Client: My target is a bacterial DUF488 domain-containing protein: MSKTFVTTIGFTKTNAEGFFERLLSAGVKKVVDVRLHNTSQLAGFAKADDLSYFLRKLGAIQYVHQPLLAPTDTMLKAYKKEKGEWSVYEDRFLGLMRERKIETRLKPEMLEGACLLCSEATPHHCHRRLVVEYLNGKWGETLAVKHL

The starting minibinder is: GSDSSEEMRRFFAELERFLERAKQGNLTEAERREALSLFFELFSKHGKNNAPELRSLFEELAKNGVFKFRQ

Where do they meet?

Consultant: At a mostly helical target patch, with hydrophobic Ala16, Phe20, Phe54 and Leu58 bordered by Glu17, Asp50, Tyr53 and Lys57. The binder's second helix supplies Phe39, Phe40, Phe43 and Phe58 for packing, and Arg55 and Glu59 for salt bridges. All structures and outcomes here are computed, with no assay behind them.

Client: Each round changes the parent sequence, the best binder so far. What about phenylalanines 40 and 43 both to histidine?

Consultant: That comes out far behind in the prediction, with no reliable binding pose. Phe40 lay against target Ala16, Phe20, Phe54 and Leu58, and Phe43 against Asp50 and Phe54. Two polar rings together probably cover this greasy surface poorly.

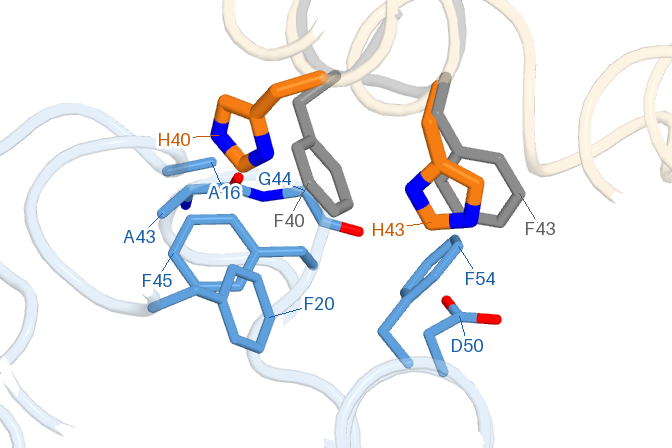
Phenylalanines 40 and 43 to histidine, old side chains gray and new orange, with target Phe20, Asp50 and Phe54 in blue. Dashes in these pictures mark polar contacts in a single prediction; only those that persist from model to model count as bonds in the text.

Client: Phenylalanine 43 to valine, with arginine 55 to histidine?

Consultant: This is expected to hurt. The binder's placement becomes uncertain, but mostly uncharged histidine is unlikely to replace Arg55's salt bridge to target Asp50.

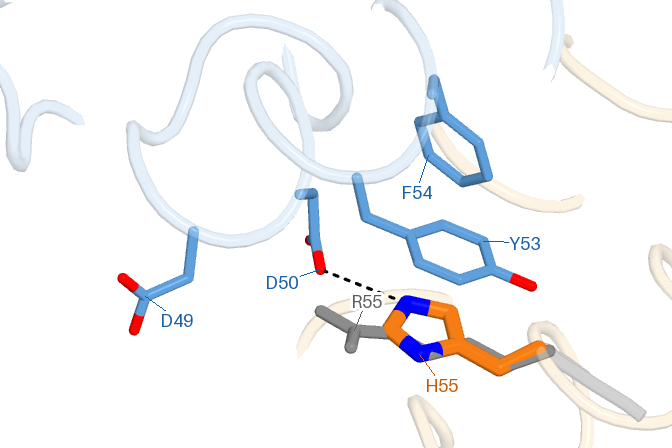
Arginine 55 to histidine, near target Asp50 and Tyr53.

Client: Arginine 33 to histidine, with leucine 36, arginine 55 and phenylalanine 58 all to tyrosine?

Consultant: The prediction puts it behind. The old residues touched target Glu17, Asp50 and Phe54, among others; without a trustworthy new pose, no single change can be blamed.

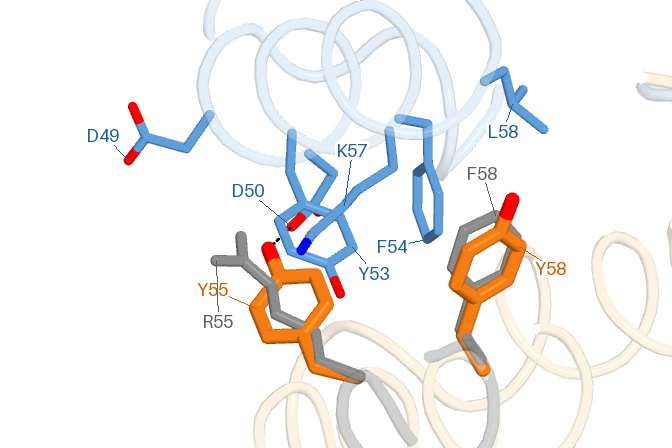
Arginine 55 and phenylalanine 58 to tyrosine, near target Asp50 and Phe54.

Client: Serine 37 to aspartate, phenylalanine 39 to glycine, phenylalanine 43 to leucine and phenylalanine 58 to methionine?

Consultant: Expect that to hurt badly. No convincing complex forms in the model, perhaps because all the removed rings rested on target Phe54, and glycine can weaken a helix.

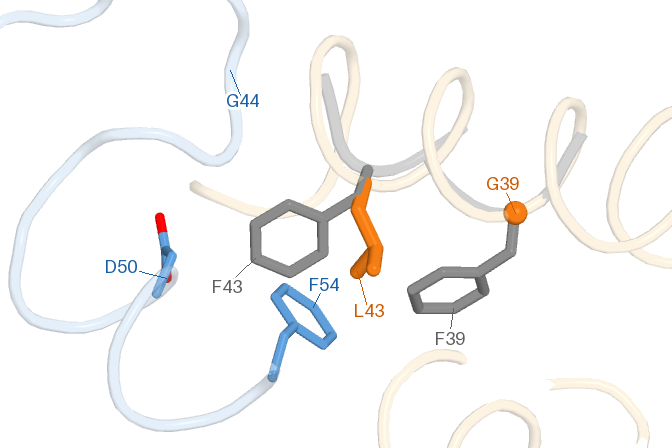
Phenylalanine 43 to leucine and phenylalanine 39 to glycine, near target Phe54.

Client: Serine 37 to threonine and arginine 55 to tyrosine?

Consultant: They come out about level in the prediction, so the parent sequence stays. Tyr55 trades the salt bridge to target Asp50 for a hydrogen bond and leans on Tyr53 and Phe54. Thr37, like serine, only grazes target Glu17.

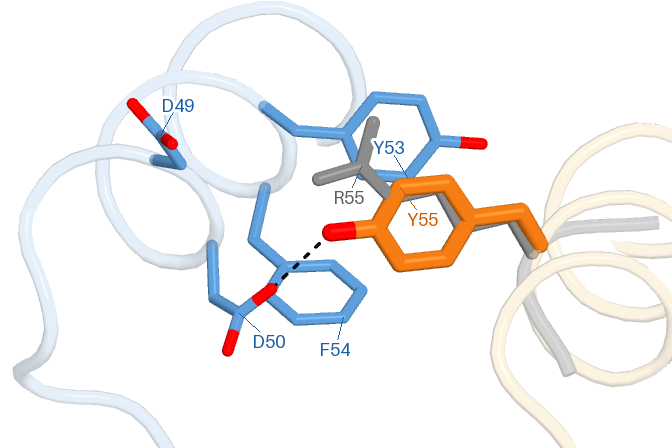
Arginine 55 to tyrosine, near target Asp50, Tyr53 and Phe54.

Client: Phenylalanine 43 to tryptophan and phenylalanine 58 to tyrosine?

Consultant: These are expected to hurt, and the model settles on no clear pose. Both original rings lay against target Phe54, where extra bulk or a polar hydroxyl may be hard to accommodate.

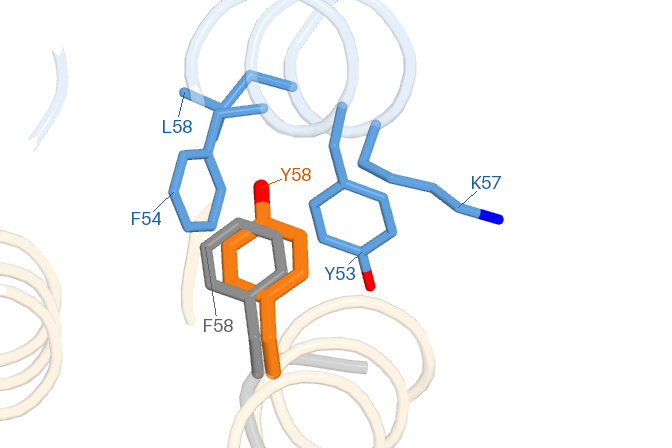
Phenylalanine 58 to tyrosine, near target Tyr53, Phe54, Lys57 and Leu58.

Client: Serine 37 to arginine, again with arginine 55 to tyrosine?

Consultant: This pair comes out ahead in the prediction and enters the parent sequence. Tyr55 again hydrogen-bonds to target Asp50, while Arg37 lies against target Glu17. Only position 37 differs from the Thr37 variant, suggesting that a long, positive side chain suits that acidic edge.

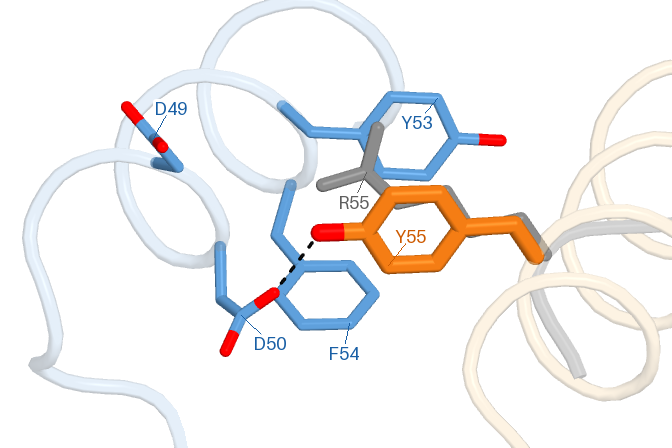
Arginine 55 to tyrosine, near target Asp49, Asp50, Tyr53 and Phe54.

Client: Glutamates 6 and 20 to alanine, leucine 36 to phenylalanine and alanine 51 to arginine?

Consultant: Together they are expected to help, and all are kept. Leu36 touched target Glu17 and Leu58; the larger ring also reaches Ala16 and Phe20. Arg51 adds a salt bridge to target Asp50, despite approaching positive Lys47. The first-helix alanines make no lasting target contact.

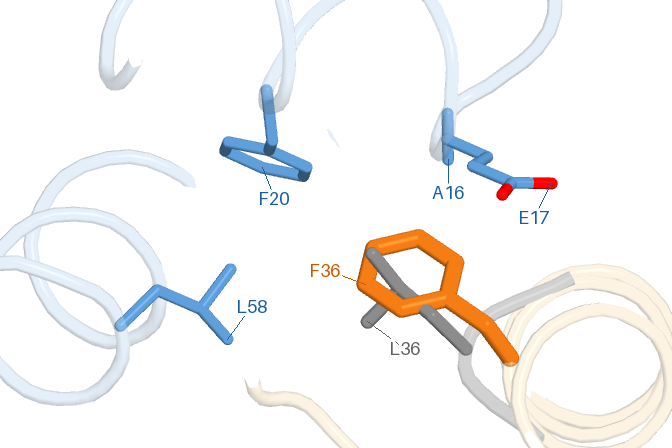
Leucine 36 to phenylalanine, near target Ala16, Glu17, Phe20 and Leu58.

Client: Phenylalanine 43 to threonine and glutamate 59 to aspartate?

Consultant: The variant moves ahead in the prediction and becomes the parent sequence. Thr43 keeps target Phe54 and exchanges Asp50 for Phe45. Asp59 preserves the bonds to target Tyr53 and Lys57. Binder Tyr55 gains a hydrogen bond to target Asp49's backbone, so smaller neighbors may let it settle better.

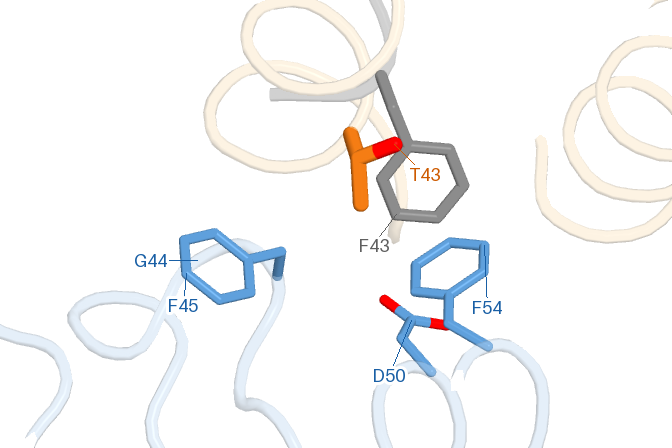
Phenylalanine 43 to threonine, near target Phe45, Asp50 and Phe54.

Client: Tyrosine 55 to leucine and phenylalanine 58 to threonine?

Consultant: That falls far behind in the prediction, with no dependable pose. Leucine cannot copy tyrosine's hydrogen bond to target Asp50, and threonine is probably too small to span target Tyr53, Phe54, Lys57 and Leu58.

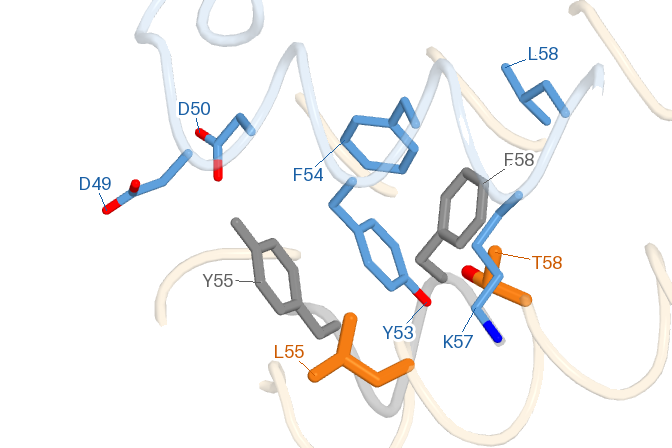
Phenylalanine 58 to threonine and tyrosine 55 to leucine, near target Tyr53 and Phe54.

Client: Phenylalanine 39 to tyrosine and tyrosine 55 to glutamate?

Consultant: These are expected to hurt greatly. Position 39 swaps packing against target Phe54 for a hydrogen bond to Tyr53. Glu55 leaves target Asp50, Tyr53 and Phe54 to pair with Lys57. The new polar links apparently cannot repay the lost contacts.

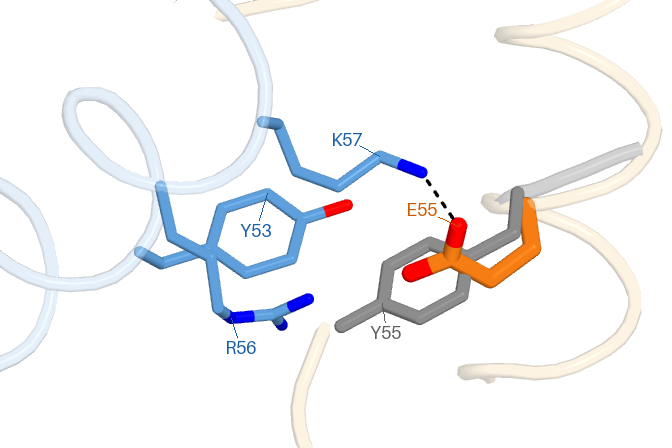
Tyrosine 55 to glutamate, near target Tyr53 and Lys57.

Client: Threonine 43 to histidine and alanine 62 to leucine?

Consultant: The prediction places this ahead, and both carry forward. His43 hydrogen-bonds to target Asp50 while still touching Phe54, and Leu62 reaches target Lys57, which alanine did not. This hints that the first round's trouble lay mainly at position 40, though the surrounding sequence differs.

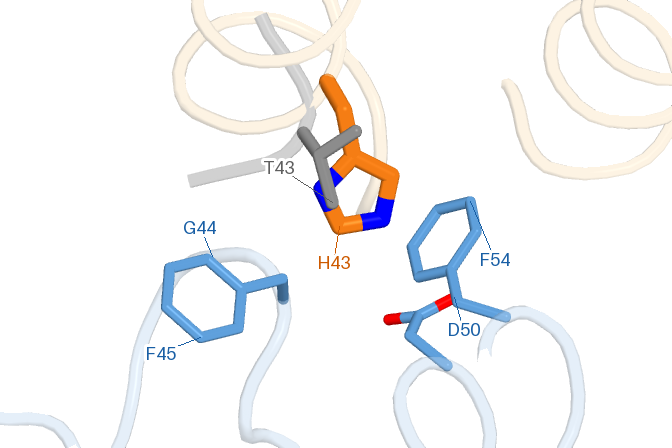
Threonine 43 to histidine, near target Asp50 and Phe54.

Client: Tyrosine 55 to histidine and phenylalanine 58 to methionine?

Consultant: It ends up far behind in the prediction. Both still touch target Tyr53, but position 55 loses target Asp50 and position 58 loses target Leu58. The binder shifts, breaking Arg51's salt bridges to target Asp49 and Asp50.

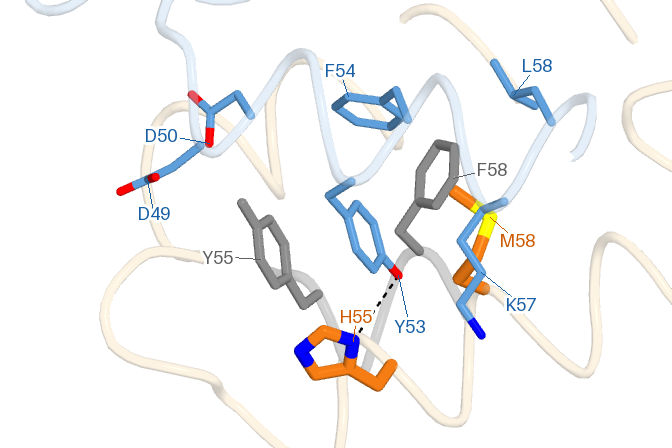
Phenylalanine 58 to methionine and tyrosine 55 to histidine, near target Asp50 and Tyr53.

Client: Phenylalanine 39 to leucine and arginine 51 to glutamate?

Consultant: That is predicted to hurt severely. Leu39 no longer reaches target Phe54. Where arginine paired with target Asp49 and Asp50, glutamate brings a negative charge that Asp50 probably repels.

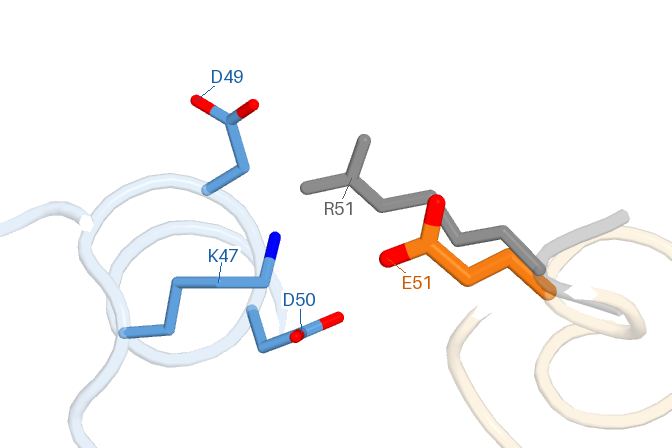
Arginine 51 to glutamate, near target Lys47, Asp49 and Asp50.

Client: Phenylalanines 36 and 40 both to leucine?

Consultant: The prediction leaves this far behind. Leu36 retains target Glu17 but loses Ala16, Phe20 and Leu58, while Leu40 keeps most partners but loses target Phe45. The smaller side chains seem to underfill the patch.

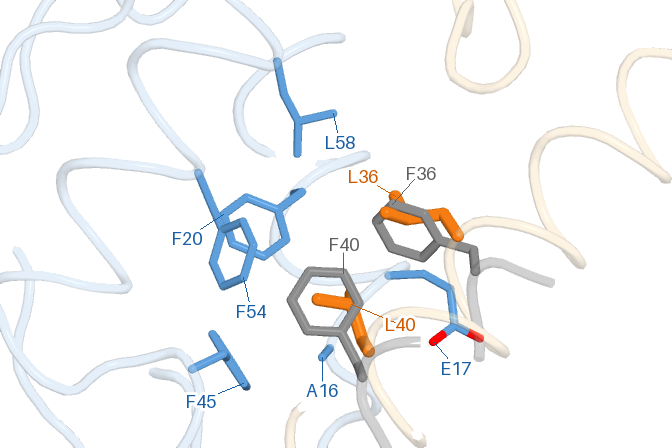
Phenylalanines 36 and 40 to leucine, near target Ala16, Phe20 and Leu58.

Client: Phenylalanine 39 to methionine and phenylalanine 58 to tryptophan?

Consultant: They are expected to hurt a great deal, and the binder cannot be placed reliably. Both original rings met target Phe54; a flexible chain and a bulkier ring may fit around it poorly.

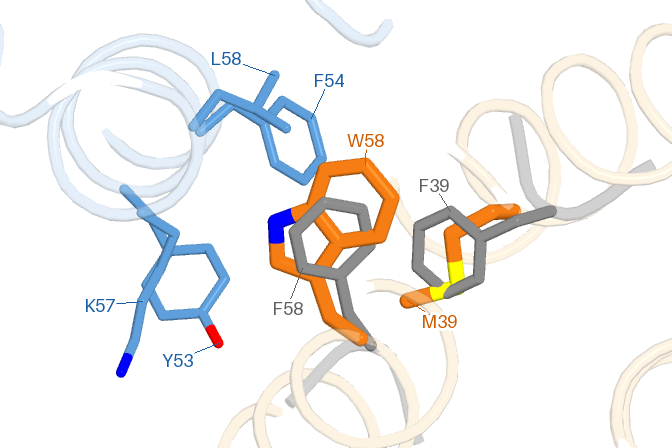
Phenylalanine 58 to tryptophan and phenylalanine 39 to methionine, near target Phe54 and Leu58.

Client: Phenylalanine 39 to tyrosine, tyrosine 55 to glutamine, phenylalanine 58 to leucine and aspartate 59 to serine?

Consultant: This set lands far behind in the prediction, without a credible pose. It alters the packing around target Tyr53 and Phe54 and removes the charge paired with Lys57, so the causes cannot be separated.

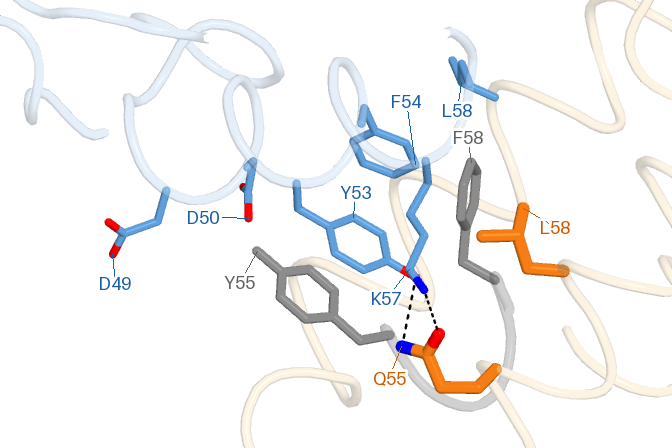
Phenylalanine 58 to leucine and tyrosine 55 to glutamine, near target Tyr53 and Phe54.

Client: Tyrosine 55 to aspartate and leucine 62 to methionine?

Consultant: Expect these to hurt heavily. Asp55 abandons target Asp50 for Lys57, as glutamate did, and Met62 moves from target Lys57 to Leu58. The binder slides and loses Arg51's salt bridges, possibly because an acid at 55 avoids target Asp50.

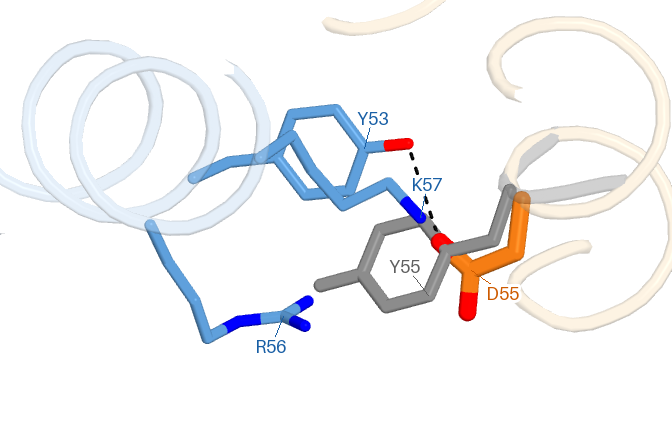
Tyrosine 55 to aspartate, near target Tyr53 and Lys57.

Client: Histidine 43 to phenylalanine and asparagine 49 to lysine?

Consultant: That comes out behind in the prediction. Phe43 still rests on target Asp50 and Phe54 but lacks histidine's hydrogen bond. This is the likelier cause, since binder position 49 has no stable target contact either way.

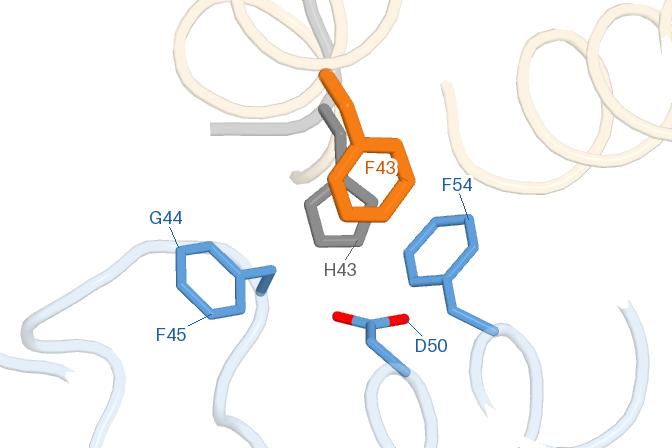
Histidine 43 to phenylalanine, near target Asp50 and Phe54.

Client: Which design is best overall?

Consultant: The parent sequence that gained His43 and Leu62, which also carries Ala6, Ala20, Phe36, Arg37, Arg51, Tyr55 and Asp59. It is predicted to be far ahead of the start, with a confidently modelled interface: GSDSSAEMRRFFAELERFLARAKQGNLTEAERREAFRLFFELHSKHGKNNRPELYSLFDELLKNGVFKFRQ

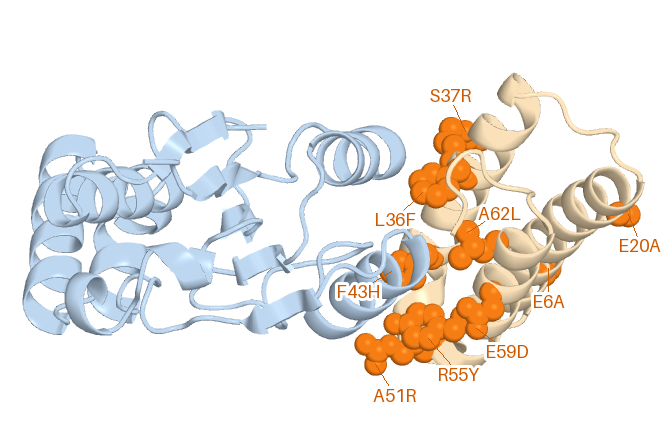
The final complex, target pale blue and binder pale orange, with side chains that differ from the start as orange spheres.

Client: What does this target want from a binder?

Consultant: The predictions favor phenylalanines at binder positions 36, 39, 40 and 58, covering target Phe20, Phe54 and Leu58. Around target Asp50, they favor hydrogen-bonding rings, His43 and Tyr55, plus positive Arg51. Target Lys57 suits an acid at binder position 59 and leucine at 62, and the edge at target Glu17 suits arginines at 33 and 37.

They disfavor acids at binder positions 51 and 55, and replacing those four phenylalanines with smaller, bulkier or more polar residues. Because the changes came in groups, most individual preferences remain inferences.